# Tuning a minibinder against a Bdellovibrio rhodanese domain

The starting design is a 63-residue minibinder that lays its second helix across a rhodanese domain-containing protein from Bdellovibrio. All structures and binding effects here come from prediction, not measurement.

Target sequence: MMFNTIGYFQFNNLIQGRIPMLLVLLDNIDLAPWFNQVTRLHLENIVVHSQPEQVLPLIQERKLPLHYAVLVLDNDGVRSASTVETLEKAGFTNAYYVKGGFTALANERTQQI

Starting design: MSEEDEKELKAAIKRLEELIEEYIRLYREGPGEEVEEEMQGVATKILIVLDAIIDFERKKRKQ

Predicted structure:
Amino acid sequence: MMFNTIGYFQFNNLIQGRIPMLLVLLDNIDLAPWFNQVTRLHLENIVVHSQPEQVLPLIQERKLPLHYAVLVLDNDGVRSASTVETLEKAGFTNAYYVKGGFTALANERTQQI
Amino acid sequence: MSEEDEKELKAAIKRLEELIEEYIRLYREGPGEEVEEEMQGVATKILIVLDAIIDFERKKRKQ
């Protein structure tokens, strides 16, 4: 089984737990309403806005190690899945996306009532 | 629990075992900045797999 996808439970735990990571947003996504003010400051520190073809060059320019955790998020999971595939082919072993993107992530969150 | 659910759980457990073995191997290589960063990466992978298992179990309990 491939283990390169994350659901809401994992996503929330990574953010709340302050796990060292890069969160790459490929779309105009606003996560602030999901978190308190202190956590939003953390979120601002780990978020990078980018485009699919620029993600690998950005990671390489920052000299992030191949095992550094990277989560790629878009609205529907299509471009983020493709971006993660590119990162994996370049040797990055700790890259993830959300199946169905932010739409699916948000739907899962509301089902956690 | 369905047969598909048992398969996915077994696969997740096998993945977790592999990651734990990798973490221990890195520890044995000794201290160093590069080794510590790699261990942090493996620890994150472990957490992601473990939370997938926990989330799977939580959803089953609600049924």

Along that helix, the binder's Glu37 and Glu38 meet target His67, and its Lys45 meets target Thr93 and Asn94. Binder Thr44, Leu47 and Ile48 cover a largely hydrophobic patch of target Leu14, Ile19 and Tyr96, and the following turns gather around target Phe9. From the first helix, Arg15 reaches target Phe3. Each mutant is built on the parent sequence, meaning the best design so far.

1. Binder Asp55 and Arg58 rest against target Phe9, with Asp55 near the like charge of target Glu108, while Glu34 has no steady partner. How would E34D/D55N/R58E change the interaction? It is predicted to weaken it greatly. No reliable bound arrangement emerges. Reversing the charge at position 58, near an acidic part of the target, may contribute.

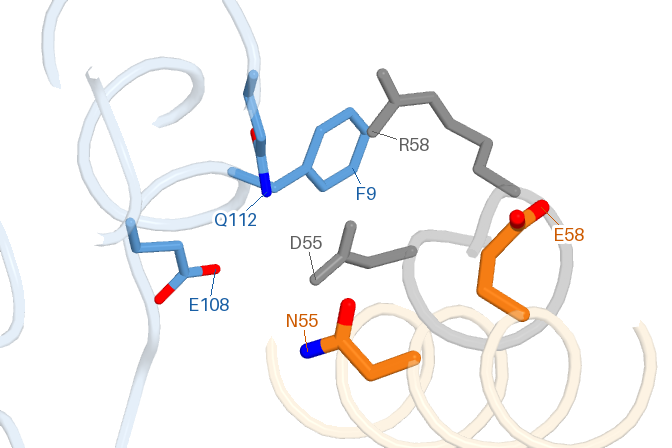
D55N/R58E beside target Phe9, Glu108 and Gln112, with old side chains gray, new ones orange and target residues blue. Each close-up shows one of several predicted models, with close polar atoms joined by dashes; a bond that most other predictions lack is treated as absent in the text.

2. Binder Ala11 grazes target Phe3, and Leu47 leans on target Ile19. Could A11G/L47F weaken the interaction? Yes, the predicted loss is large. Phe47 reaches target Asn13, Leu14 and Ile19, but Gly11 makes no steady contact and binder Gln40 leaves target Pro20. Glycine may destabilize the first helix, or the rigid ring may shift the second.

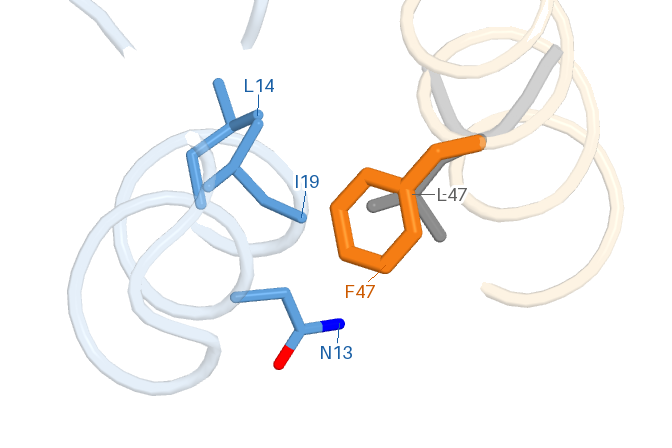
L47F with target Asn13, Leu14 and Ile19.

3. Binder Gly41 forms a backbone hydrogen bond with target Asn94, Ile48 engages target Gln10, Leu14 and Tyr96, and Glu6 is free. Does E6R/G41A/I48V bind more tightly than the parent sequence? No, computed binding is much weaker. Val48 keeps the same partners, while Ala41 switches to target His67, which binder Glu37 and Glu38 release. The smaller valine may fill the hydrophobic patch less well, though its effect is not isolated.

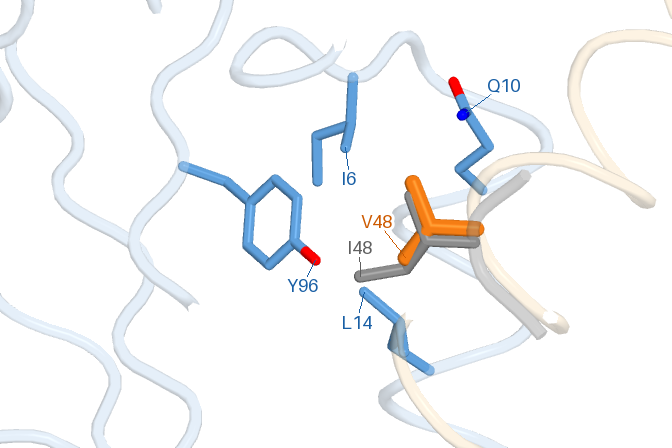
I48V with target Ile6, Gln10, Leu14 and Tyr96.

4. Binder Lys45 lies along target Thr93 and Asn94, hydrogen-bonding to the former. Glu38 touches target His67, and Glu34 has no partner. Is E34Q/E38Q/K45R deleterious to binding? Yes, severely so in the model. Gln38 stays on His67, but Arg45 bonds to the Thr93 backbone without lysine's packing, and binder Gln40 loses target Pro20. Arginine's broad tip may fit this loop poorly.

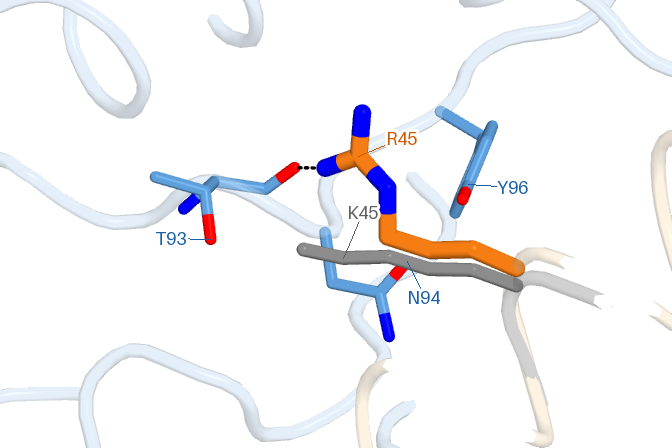
K45R with target Thr93, Asn94 and Tyr96.

5. Binder Glu37 and Gly41 make backbone hydrogen bonds with target His67 and Asn94 respectively, and Leu47 touches target Ile19. Weaker or stronger with E37S/G41A/L47K? Stronger, by prediction, and this becomes the parent sequence. Ser37 only brushes His67, Ala41 settles against it, and Lys47 spans target Asn13, Leu14 and Ile19. Alanine favors helices, and lysine's flexible stem can cover nonpolar surface while its charge stays in water, so either may help.

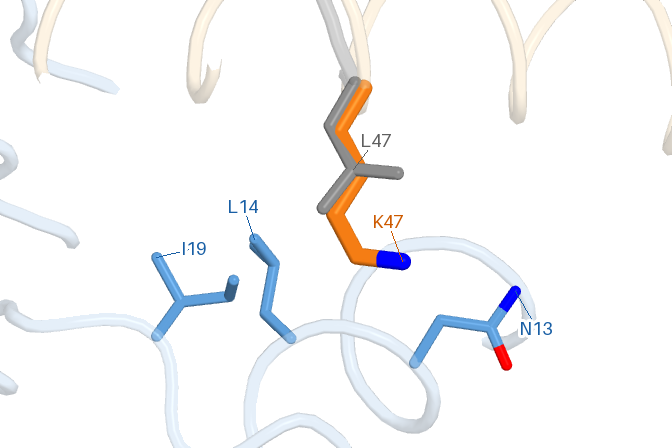
L47K with target Asn13, Leu14 and Ile19.

6. Binder Arg58 now rests on target Phe9 and hydrogen-bonds to target Gln112, which binder Lys62 skims. How would R58Y/K62I change the interaction? It is expected to weaken it. Neither new residue holds a steady contact, and binder Asp51 stops packing against target Asn13. This end of the helix probably benefits from arginine's reach and polar tip.

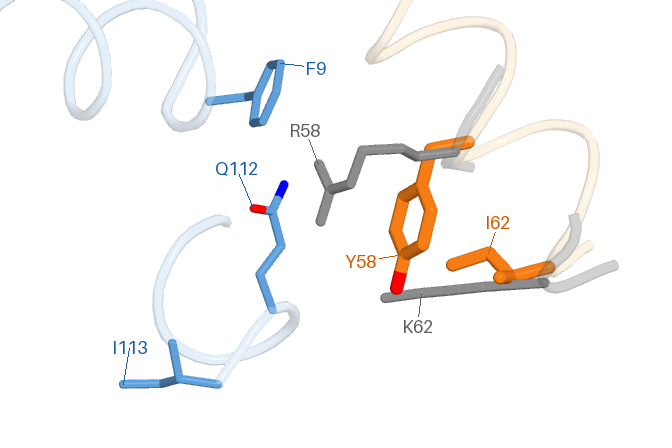
R58Y/K62I with target Phe9, Gln112 and Ile113.

7. Binder Arg15 lies against target Phe3, while Glu38 and, faintly, Ser37 touch target His67. Could R15I/S37Q/E38Y weaken the interaction? Yes, modelled binding falls sharply. All three positions keep their partners, binder Ala12 gains Phe3, and Lys45 bonds to the backbone of target Thr93. The contacts do not explain the loss.

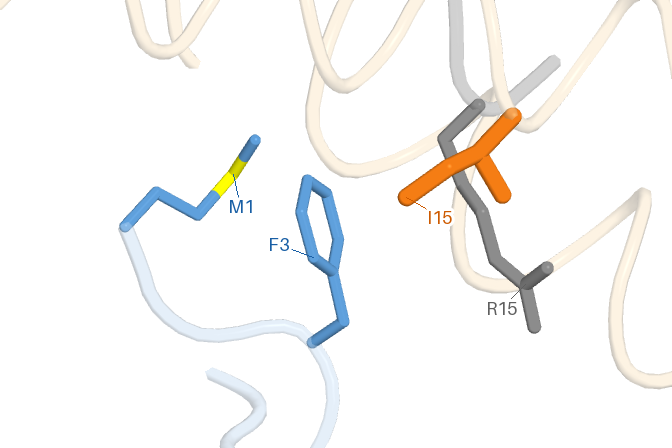
R15I with target Met1 and Phe3.

8. Binder Glu38 sits against target His67, and Lys59 forms a salt bridge with target Glu108. Does E38N/K59H bind more tightly than the parent sequence? No, predicted binding is weaker. Asn38 hydrogen-bonds to His67, but His59 merely grazes target Gln112. Histidine is shorter and mostly uncharged, so the lost salt bridge is a likely cause.

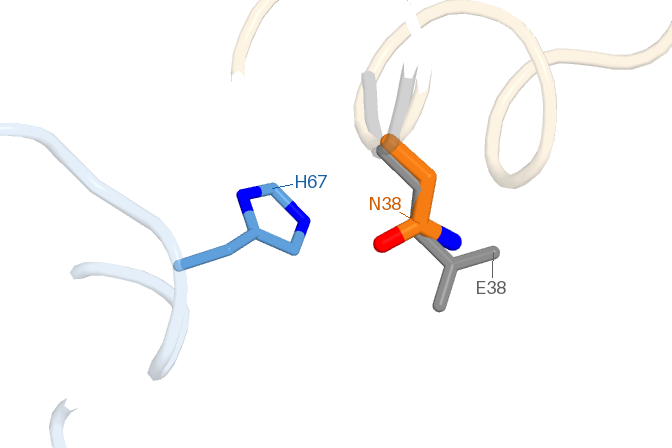
E38N with target His67.

9. Binder Glu8 has no lasting contact, and Thr44 touches target Ile19. Is E8Y/T44I deleterious to binding? No, it is computed to be advantageous, and both substitutions join the parent sequence. Tyr8 covers target Met1 and Phe3, and Ile44 bridges target Ile19 and Ala69. Binder Ala12 also meets Phe3 and Ala41 gains a backbone hydrogen bond to target Asn94, though Asp51 loses its packing against target Asn13. Burying more nonpolar surface plausibly explains the gain.

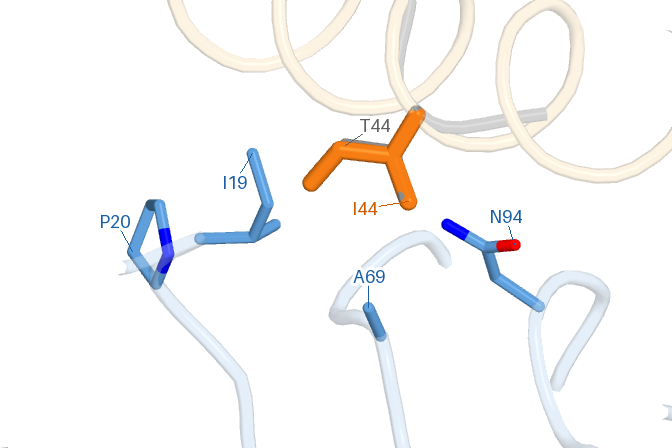
T44I with target Ile19, Pro20, Ala69 and Asn94.

10. Binder Glu38 contacts target His67, whereas Tyr27 and Val49 have no steady partners. Weaker or stronger with Y27K/E38L/V49T? Neither, in the prediction, so the parent sequence stays. Leu38 still meets His67, suggesting that this contact needs no negative charge. Binder Lys45 loses its hydrogen bond to target Thr93 at no evident net cost.

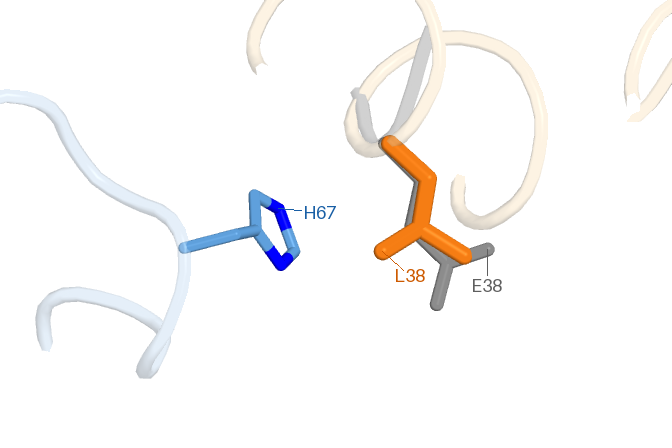
E38L with target His67.

11. Binder Lys45 holds target Thr93 and Asn94, and Lys47 stretches over target Asn13, Leu14 and Ile19. How would K45T/K47L change the interaction? It is predicted to weaken it drastically, leaving no dependable placement on the target. Threonine may be too short to reach the loop, and restoring leucine may give up lysine's wider coverage.

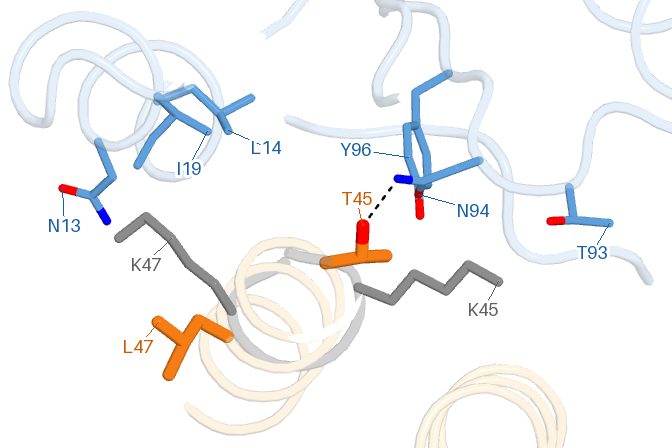
K45T/K47L with target Asn13, Leu14, Ile19, Thr93, Asn94 and Tyr96.

12. Binder Glu18, in the first helix, and Val35, in the second, make no steady target contact. Could E18A/V35I weaken the interaction? Unlikely, as predicted binding stays similar, and the pair is not kept. The new side chains also stay off the target, which probably explains the indifference.

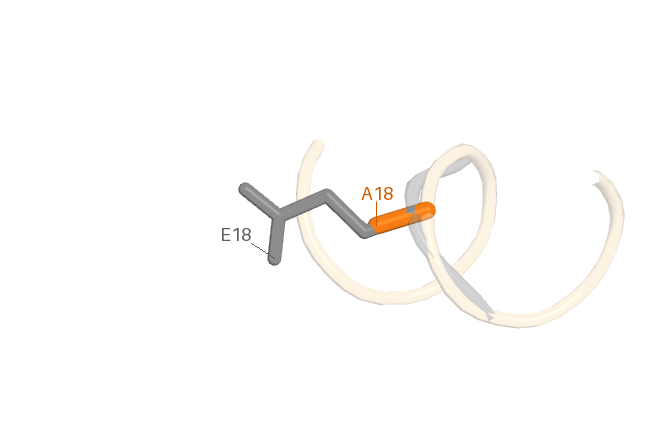
E18A, with no target residue close enough to draw.

13. Binder Arg25 and Glu29 sit in the first helix without engaging the target. Does R25A/E29K bind more tightly than the parent sequence? No, computed binding is essentially unchanged, and the parent stands. Neither replacement finds a partner, so charge here seems to matter little.

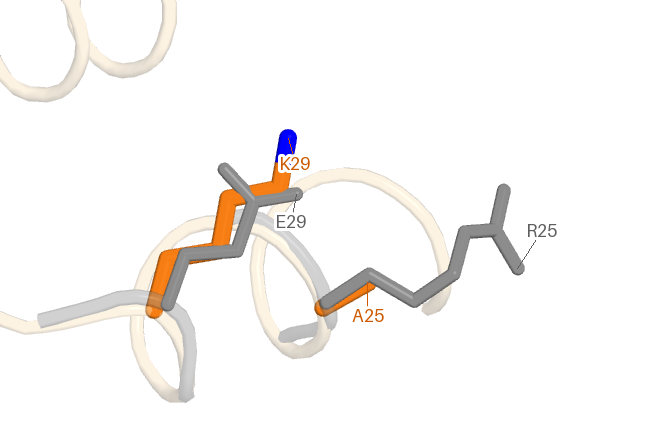
R25A/E29K, with no target residue close enough to draw.

14. Binder Lys45 grips target Thr93 and Asn94. Asp51 and Asp55 flank target Phe9, the former bonding to target Asn13 and the latter lying near target Glu108. Is K45R/D51A/D55E deleterious to binding? Yes, the predicted damage is large, and no credible complex forms. Alanine cannot make aspartate's side-chain hydrogen bond, arginine may again fit badly, and glutamate could bring like charges closer.

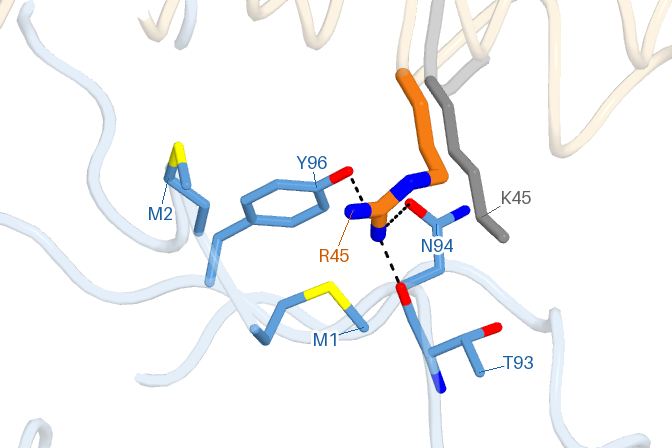
K45R with target Met1, Met2, Thr93, Asn94 and Tyr96.

15. Binder Ala12 nestles against target Phe3, and Lys45 against target Thr93 and Asn94. Weaker or stronger with A12L/K45V? Much weaker in the model, which cannot place the binder with confidence. Leucine may crowd Phe3, while valine has neither lysine's length nor its amino group.

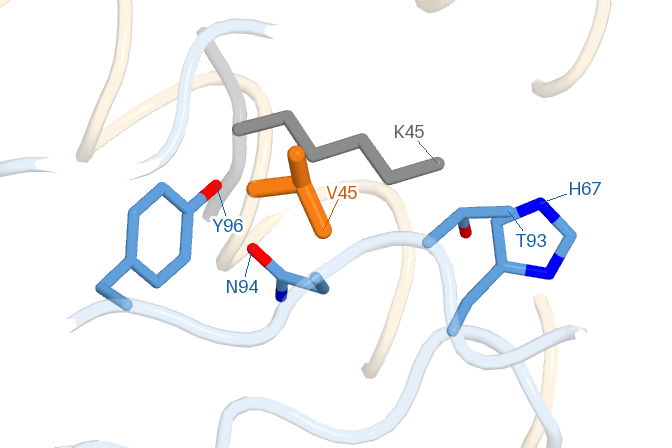
K45V with target His67, Thr93, Asn94 and Tyr96.

16. Binder Arg15 and, lightly, Ala11 touch target Phe3, while Arg58 lies on target Phe9. How would A11V/R15E/R58V change the interaction? It is expected to weaken it. Binder Val11, Glu15 and Val49 all contact Phe3, and Val11 adds target Met1, but Val58 loses Phe9 and Lys45 shifts its hydrogen bond to the backbone of target Thr93. The loss at Phe9 may outweigh the added packing.

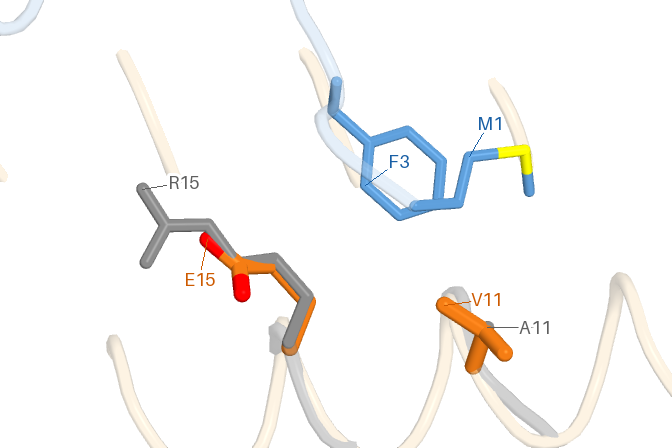
A11V/R15E with target Met1 and Phe3.

17. Binder Ala11 skims target Phe3, Lys45 bonds to target Thr93, and Asp55 sits by target Phe9 and Glu108. Could A11Y/K45L/D55N weaken the interaction? Yes, predicted binding drops steeply, with no trustworthy pose. Leucine lacks lysine's reach and polar tip, and tyrosine may be too bulky, perhaps swamping any relief of repulsion at Glu108.

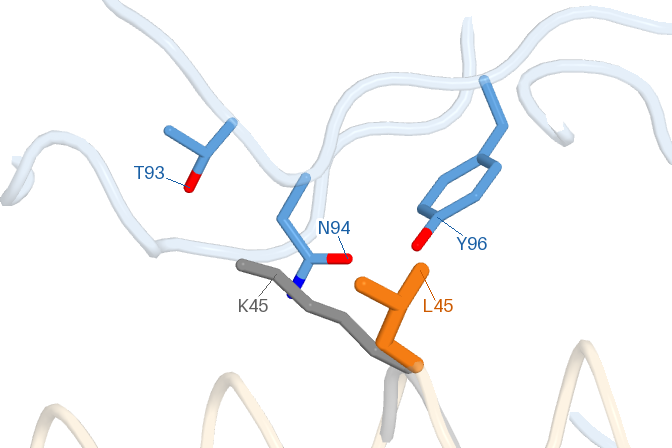
K45L, laid onto the earlier design's pose, with target Thr93, Asn94 and Tyr96.

18. Binder Arg15 touches target Phe3, Glu38 touches target His67, and Lys59 pairs with target Glu108. Does R15K/E38K/K59R bind more tightly than the parent sequence? No, modelled binding is about the same, and the mutant is not kept. Each position retains its partner, salt bridge included, which may be why little changes even though binder Lys45 lets go of target Thr93.

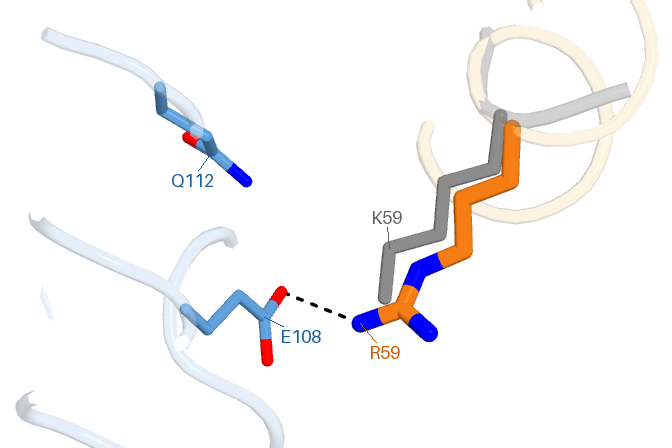
K59R with target Glu108 and Gln112.

19. Binder Ile48 engages target Gln10, Leu14 and Tyr96, while Asp51 touches target Phe9 and hydrogen-bonds to target Asn13. Is I48M/D51T deleterious to binding? Yes, it is predicted to be highly deleterious. Met48 keeps its partners and adds target Ile6, but Thr51 holds only Phe9, and binder Ala41 loses its backbone bond to target Asn94. The missing hydrogen bonds may matter more than the extra packing.

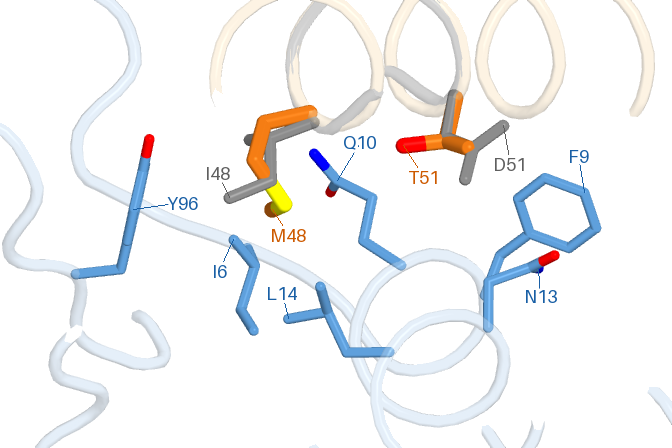
I48M/D51T with target Ile6, Phe9, Gln10, Asn13, Leu14 and Tyr96.

The best design is mutant 9, which carries E8Y/E37S/G41A/T44I/L47K. Its interface is confidently modelled, and it is predicted to bind far better than the starting design.

Final design: MSEEDEKYLKAAIKRLEELIEEYIRLYREGPGEEVESEMQAVAIKIKIVLDAIIDFERKKRKQ

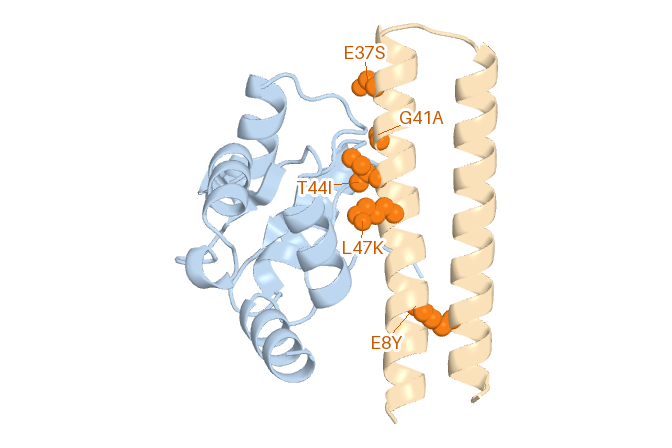
The final complex, with the target pale blue, the binder pale orange and side chains that differ from the start as orange spheres.

Because the substitutions come in groups, lessons about single positions are inferences. The predictions favor broad coverage of the target's nonpolar surface: binder Ile44, Ile48 and the long stem of Lys47 over target Leu14, Ile19, Ala69 and Tyr96, and an aromatic Tyr8 with a small Ala12 at target Phe3. A compact Ala41 suits the space by target His67 and Asn94. Around this core, they favor binder Lys45 along target Thr93 and Asn94, Asp51 bonded to target Asn13, Arg58 on target Phe9, and lysine or arginine at position 59 opposite target Glu108.

The predictions tolerate leucine or lysine at binder position 38, and the changes tried at 18, 25, 27, 29, 35 and 49. They disfavor every mutant that replaces binder Ile48, Asp51, Asp55 or Arg58. Their most repeated warning is against replacing Lys45, even with arginine, although its hydrogen bond alone seems dispensable.